Refining a minibinder against an archaeal HEPN domain protein

The starting design is a 91-residue minibinder that rests two helices against a HEPN domain-containing protein from Archaea.

Target: MNIEQCLEQGLLVKAKAELEKAKSSIEMARHKLELAEAEFDHGLFESAVISSYASMFHSARALLFKDGFKERSHFAVYVYVNEEYSARLERKYLNEFNSLRLQRHELMYGLERNAEVQESSADTTIKMAKGFLEAVKKMLQENNSKRKKTI

Starting design: VPPSSKAIILRLIFEFLKLLYKLVKNGDFKEALIVLAKIRQLMQQMFEEDENEDGSGGGSSAFSSAEMDNILDQIENEADDIEIEILAAQQ

The predicted pose of the binder on its target:
């Protein structure tokens, strides 16, 4: 599924660009990352992965708000950034974002069986969420600088 | 054949989402948070019914695994939007 199909199905909606919402989304991403780190430090590795995904989601959603879109699904956020930002975001971040989007349903709603989140996996996921947040913040800062210089 | 437990639960989730939007618009935030918690409980129950439906661990639900993920993604997005709106209104 692509951006056009998401728009046709109502999973994405065109809206006015809202830079203040983009900033608020970045702050939410930072808070979720801090939560993930605290959960990790207390041995709550499943929760840390869920919170790390939430950080990545809010980081990605900031780009939608900047570009004048409103999503109606977590899937639509992935579709948008994967199509529009694949040249500017490292593939490893986009792949991790989509993988965690699916994995989190098992972590949040699934029955615990023989699958536990390992400490090393949670640590790696937190580092990926940090890198993703910083990459998105950098893009937002560069865009603001260009707008000011154009005036 | 009666509708599956998952179909019944999904319908309840959508009715509670309608109620949640009304409560938020009215400023009834304590009640809205209670309804939001109920929606999340129903999502947990819906996921558990999918895993237990035939006892084989296979997907024998009314929804494929991909369809279930897409439904959860949409419901979770609505819940996240409402939670952010509640938090913003409370400052």
């Amino acid at each position: 599924m692509n951006i056009e199909q998401c728009l046709e199905q109502g999973l994405l909606v065109k809206a006015k660009a809202e830079l203040e919402k983009a900033k608020s989304s970045i702050e939410m991403a930072r808070h979720k990352l801090e939560l993930a780190e605290a959960e990790f430090d207390h041995g709550l590795f499943e929760s840390a992965v869920i919170s790390s995904y939430a950080s990545m989601f809010h980081s990605a959603r900031a780009l939608l708000f900047k570009d004048g879109f409103k999503e109606r699904s977590h899937f639509a956020v992935y579709v948008y950034v994967n199509e529009e930002y694949s040249a500017r975001l490292e593939r490893k971040y986009l792949n991790e974002f989509n993988s965690l989007r699916l994995q989190r349903h098992e972590l949040m709603y699934g029955l615990e069986r023989n699958a536990e989140v390992q400490e090393s996996s949670a640590d790696t996921t937190i580092k990926m969420a940090k890198g993703f947040l910083e990459a998105v913040k950098k893009m937002l800062q560069e865009n603001n600088s260009k707008r000011k210089k154009t005036i | 054949v009666p509708p599956s437990s998952k179909a019944i639960i999904l319908r309840l989730i959508f009715e509670f989402l309608k109620l949640l939007y009304k409560l938020v618009k009215n400023g009834d935030f304590k009640e809205a948070l209670i309804v939001l918690a109920k929606i999340r409980q129903l999502m947990q129950q819906m996921f558990e019914e999918d895993e237990n439906e035939d006892g084989s661990g296979g997907g024998s639900s009314a929804f494929s695994s991909a369809e279930m993920d897409n439904i959860l993604d949409q419901i979770e997005n609505e819940a996240d939007d409402i939670e952010i709106e509640i938090l913003a209104a409370q400052q």

The binder's helix 2 lies against target Y109, G110 and L111. Helix 3 runs past target H105 and presents acidic side chains to target R101, R104, R61 and K70. Every structure and verdict here comes from computation, not from measured affinity. Each round makes one or more changes to the template, the best design so far.

Round 1 tries E51P/N70A/L72Y. In helix 2, E51 grazes target L111; in helix 3, N70 grazes target F75, and L72 packs against target H105 and Y109. The variant is inferior by the score and has no reliable pose. Proline may disturb the helix or tyrosine may crowd the interface, but the effects cannot be separated.

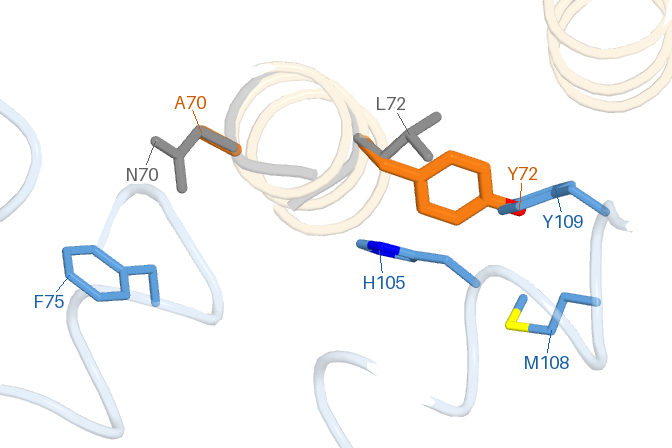
L72Y and N70A overlaid on the template's pose near target F75, H105 and Y109, with old side chains gray, new ones orange and target residues blue. Each close-up shows one of several predicted models, with close polar atoms joined by dashes; only those that persist from model to model count as bonds in the text.

Round 2 tests F47M/D73W/D81W. F47 rests on target Y109 and G110. D73 forms salt bridges with target R101 and R104, and D81 with target R61 and K70. By the score this design is inferior, and its placement is uncertain. Putting bulky neutral rings in place of two acids plausibly leaves those basic residues without partners.

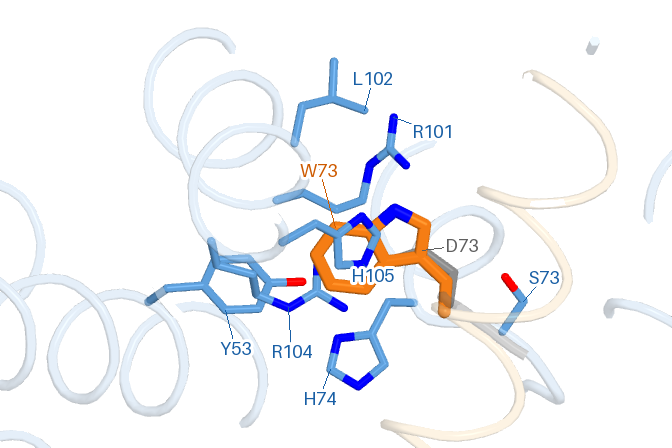
D73W overlaid on the template's pose near target H74, R101, R104 and H105.

Round 3 brings E76D/E78I to helix 3. E76 pairs with target R104 and hydrogen-bonds to target H105 and Y109, while E78 only brushes target R72. The result is inferior, with no dependable pose. Aspartate keeps the charge but is one carbon shorter, so it may not reach all three partners.

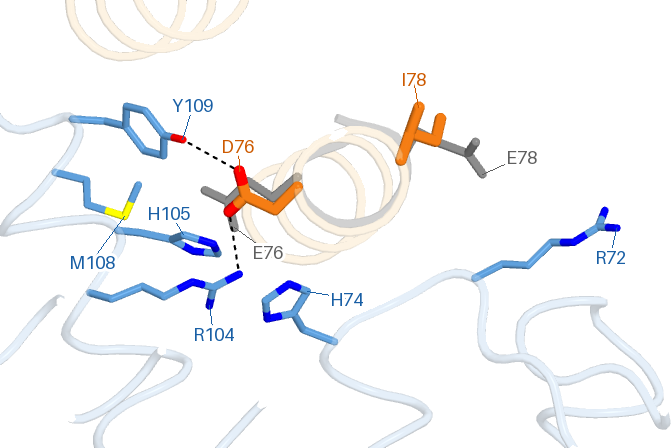
E76D and E78I near target R72, R104, H105 and Y109.

Round 4 makes R40K/Q74E/D81E. R40 skims target Y109, Q74 packs against target L11, and D81 bridges target R61 and K70 close to the acidic target E71. The score rates the variant inferior, and the model cannot place it with confidence. The changes are chemically mild, and the contacts do not reveal which matters.

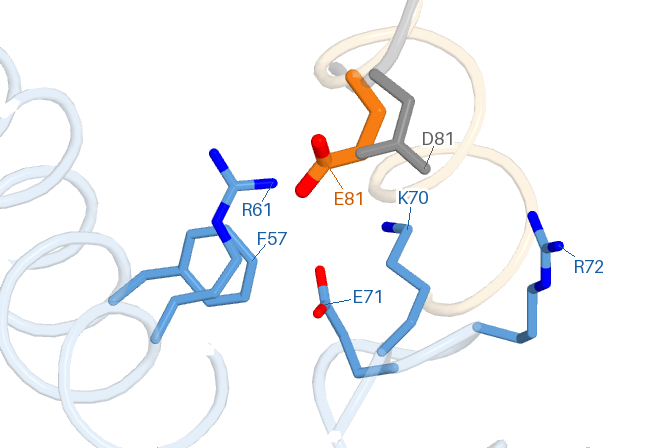
D81E overlaid on the template's pose near target R61, K70 and E71.

Round 5 combines D69M/E76R/D80G. D69 touches target L102 and H105, E76 pairs with target R104, and D80 hydrogen-bonds to target H74. This variant is inferior and finds no clear pose. Arginine would face a like charge at target R104, and glycine tends to loosen a helix; either could contribute.

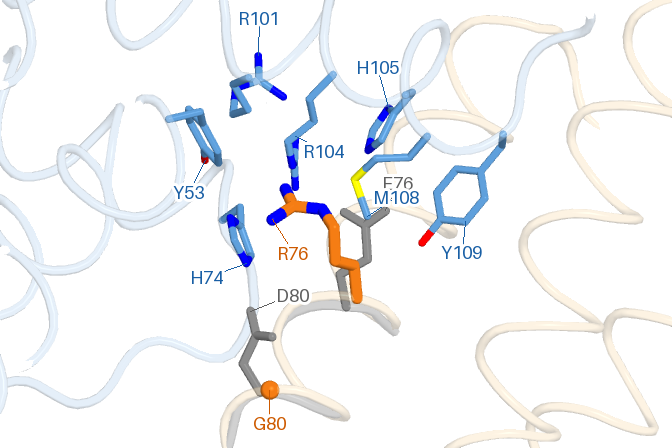
E76R and D80G overlaid on the template's pose near target H74, R104, H105 and Y109.

Round 6 tries F47Y/D73L/D81Y, replacing the ring on target Y109 and the acids that face target R101, R104, R61 and K70. It comes out inferior by the score, again without a trustworthy pose. Neither leucine nor tyrosine can supply the lost salt bridges, a likely cost. The starting design remains the template.

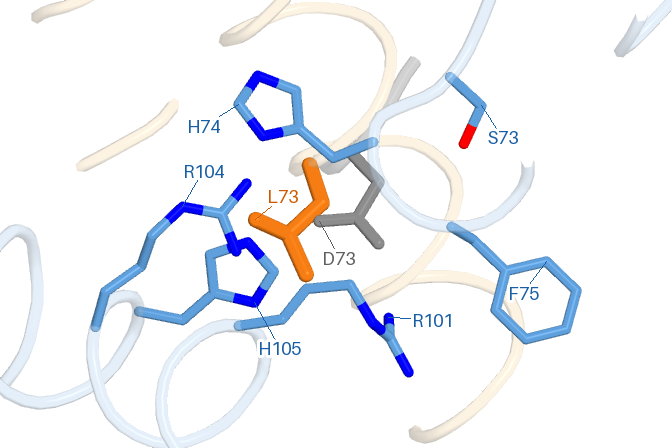
D73L overlaid on the template's pose near target H74, R101, R104 and H105.

Round 7 makes a single change, L87F, near the end of helix 3, where the leucine has no lasting contact with the target. The variant is superior by the score and becomes the template. F87 packs against target E27, M28 and H31, and binder I84 now meets target S24 and S25, although D69 and D73 each lose some packing. The larger ring apparently spans a gap and anchors this end of the helix.

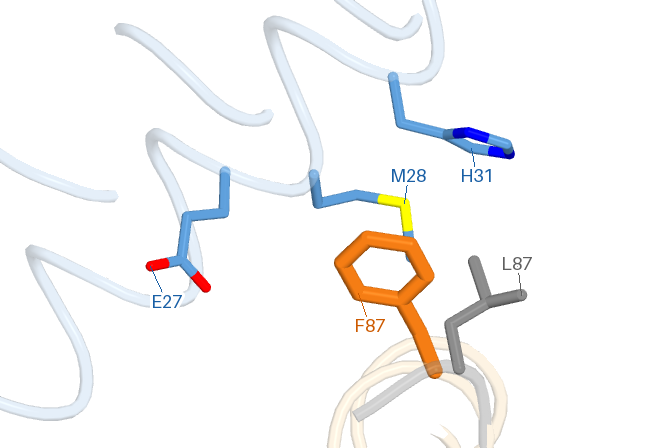
L87F near target E27, M28 and H31, with the old binder overlaid on the new pose.

Round 8 tests F87D, replacing the ring that lies on target E27, M28 and H31. The score marks it inferior. D87 just grazes target M28, and binder I84 loses target S24 and S25. With leucine also falling short, the site seems to reward a large, flat, nonpolar side chain. F87 stays.

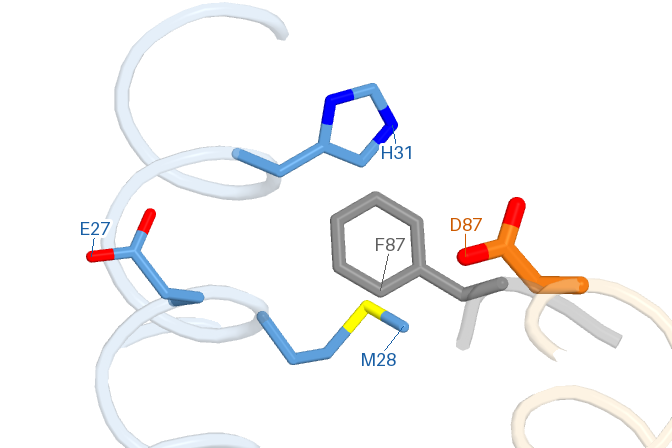
F87D near target E27, M28 and H31.

Round 9 pairs D73W/E78A. D73 holds target R101 and R104 through salt bridges and also contacts target H74 and F75; E78 lightly touches target R72. This design is far inferior, and no reliable pose emerges. Given how little E78 touches, the loss of D73 is the likelier cause.

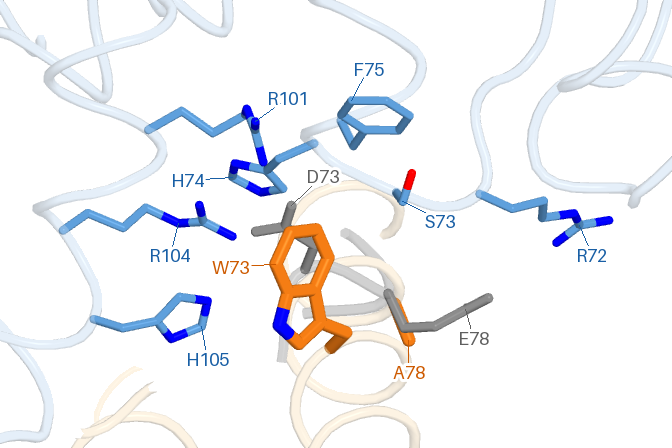
D73W and E78A near target R72, H74, R101 and R104.

Round 10 tries Q44Y/E48D/D80E. Q44 packs on target Y109 and E48 on target L111, while D80 lies against target F57 and hydrogen-bonds to target H74. By the score the variant is inferior. Y44 keeps its contact and E80 adds target H58, but the shorter D48 loses its hold and binder F87 slips off target H31. Those losses may outweigh the gains, which include a salt bridge from binder E85 to target K21.

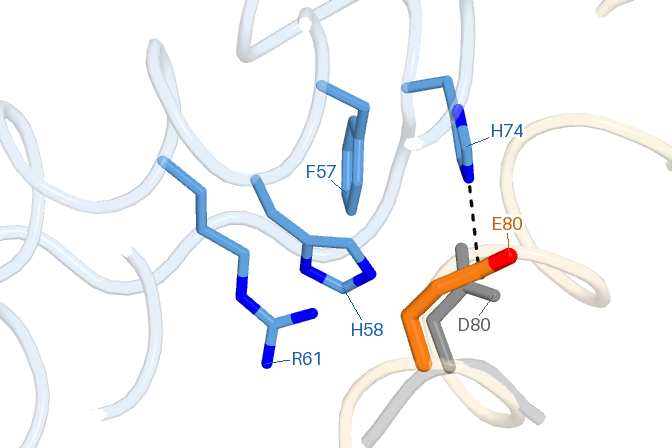
D80E near target F57, H58 and H74.

Round 11 makes D69N/N77S in helix 3. In the template, D69 pairs with target R101 and hydrogen-bonds to target H105, and N77 sits against the target stretch from K70 to S73. The pair is superior by the score, and both changes carry forward. N69 gives up the salt bridge but keeps the hydrogen bond and packs on target L102 and H105. S77 hydrogen-bonds to both the backbone and side chain of target E71. A smaller polar residue may fit this stretch more comfortably, though the credit cannot be divided.

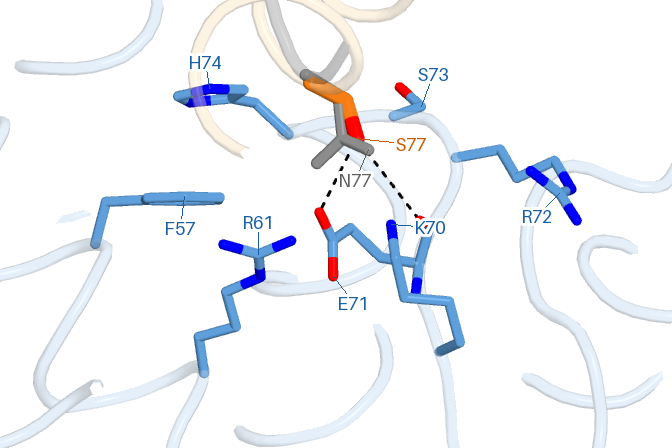
N77S near target K70, E71, R72 and S73.

Round 12 tests Q44K/E48Q/A88E. Q44 and E48 lie on target Y109 and L111 respectively, and A88 makes no steady contact. The score finds this design superior, making it the template. K44 still packs on target Y109, Q48 hydrogen-bonds to the backbone of target Y109 and G110, and E88 reaches target S24 with a hydrogen bond. An amide can donate to backbone carbonyls where a carboxylate cannot, which may explain part of the gain.

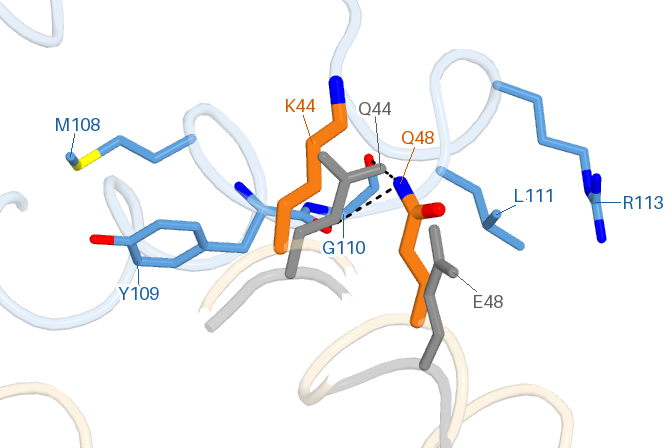
E48Q and Q44K near target Y109, G110 and L111.

Round 13 combines R40P/M43L/I84L. In helix 2, R40 grazes target Y109 and M43 packs against it; in helix 3, I84 touches target S24, S25 and M28. The variant is superior by the score, and all three changes are kept. P40 and L43 preserve the old contacts, while L84 trades target S25 for F65. Binder E85 and E88 both gain salt bridges to target K21, though a few contacts elsewhere lapse. Leucine's different branching may seat the end of helix 3 better, but it is not tested alone.

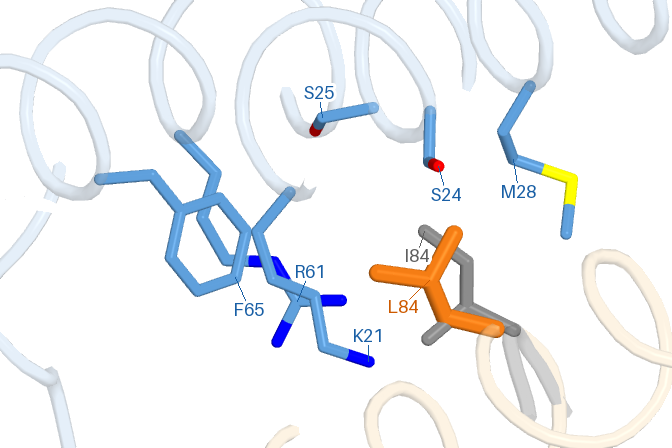
I84L near target S24, S25, M28 and F65.

Round 14 reverses one charge with E31K, at a helix 2 position that has no steady target contact. The result is far inferior. K31 does not engage the target either, yet binder L43 and K44 lose target Y109, and F47 loses target E106. The effect seems indirect, perhaps through the binder's own fold or overall charge; the contacts do not settle it.

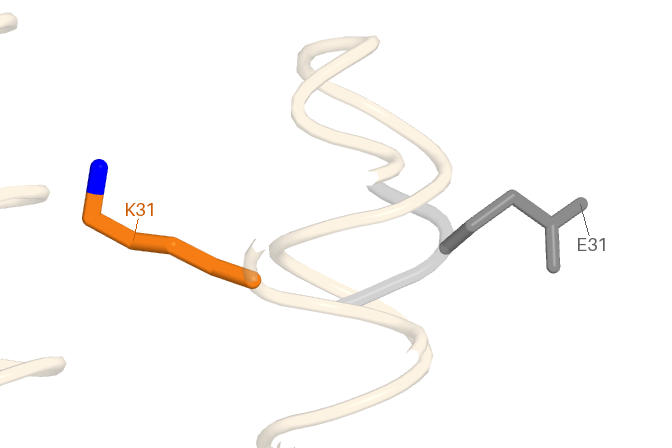
E31K, with the old binder overlaid on the new pose and no target residue close enough to draw.

Round 15 tries L43V/D73Y. L43 rests on target Y109, and D73 contacts target H74 while bridging target R101 and R104. By the score this variant is far inferior. V43 keeps its contact, but Y73 packs only on target S73, and binder F47 shifts from target E106, Y109 and G110 to L111. Losing both salt bridges is the likely reason, in keeping with the other replacements of D73, although none was made alone.

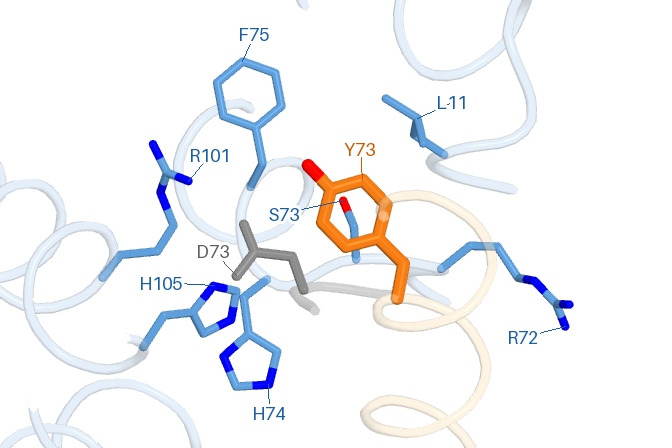
D73Y near target S73, H74, R101 and H105.

The best design is the one from round 13, carrying R40P/M43L/Q44K/E48Q/D69N/N77S/I84L/L87F/A88E. It is far superior to the start by the score, and its interface is predicted with confidence.

Final design: VPPSSKAIILRLIFEFLKLLYKLVKNGDFKEALIVLAKIPQLLKQMFQEDENEDGSGGGSSAFSSAEMNNILDQIESEADDIELEIFEAQQ

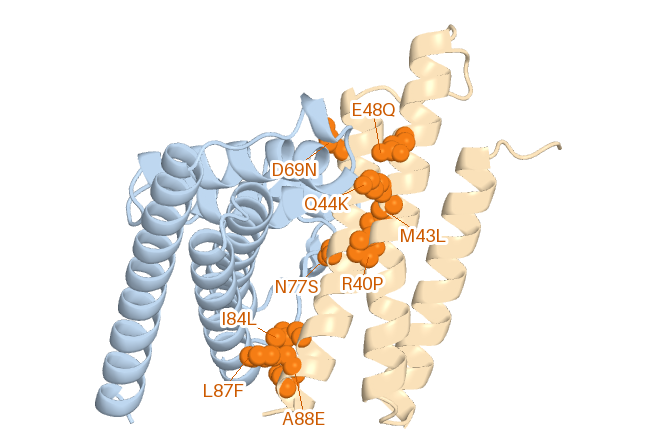
The whole final complex, with the target pale blue, the binder pale orange and side chains that differ from the start as orange spheres.

The predictions favor a binder with an acidic center and packing on either side. D73 and E76 answer target R101 and R104, and D81 answers target R61 and K70. On one side, L43, K44, F47 and L72 surround target Y109, with the amide of Q48 bonding to its backbone. On the other, an aromatic ring at 87, the only gain traced to a single change, covers target E27, M28 and H31. Beside it, L84 meets target M28 and F65, and E85 and E88 pair with target K21. Neutral polar residues at 69 and 77 suit target H105 and E71.

The predictions disfavor a small acid at 87 and lysine at 31, even though the latter lies outside the interface. On evidence from combined changes only, they also argue against bulky neutral residues at 73 or 81, lengthening D81, and shortening or reversing the charge of E76.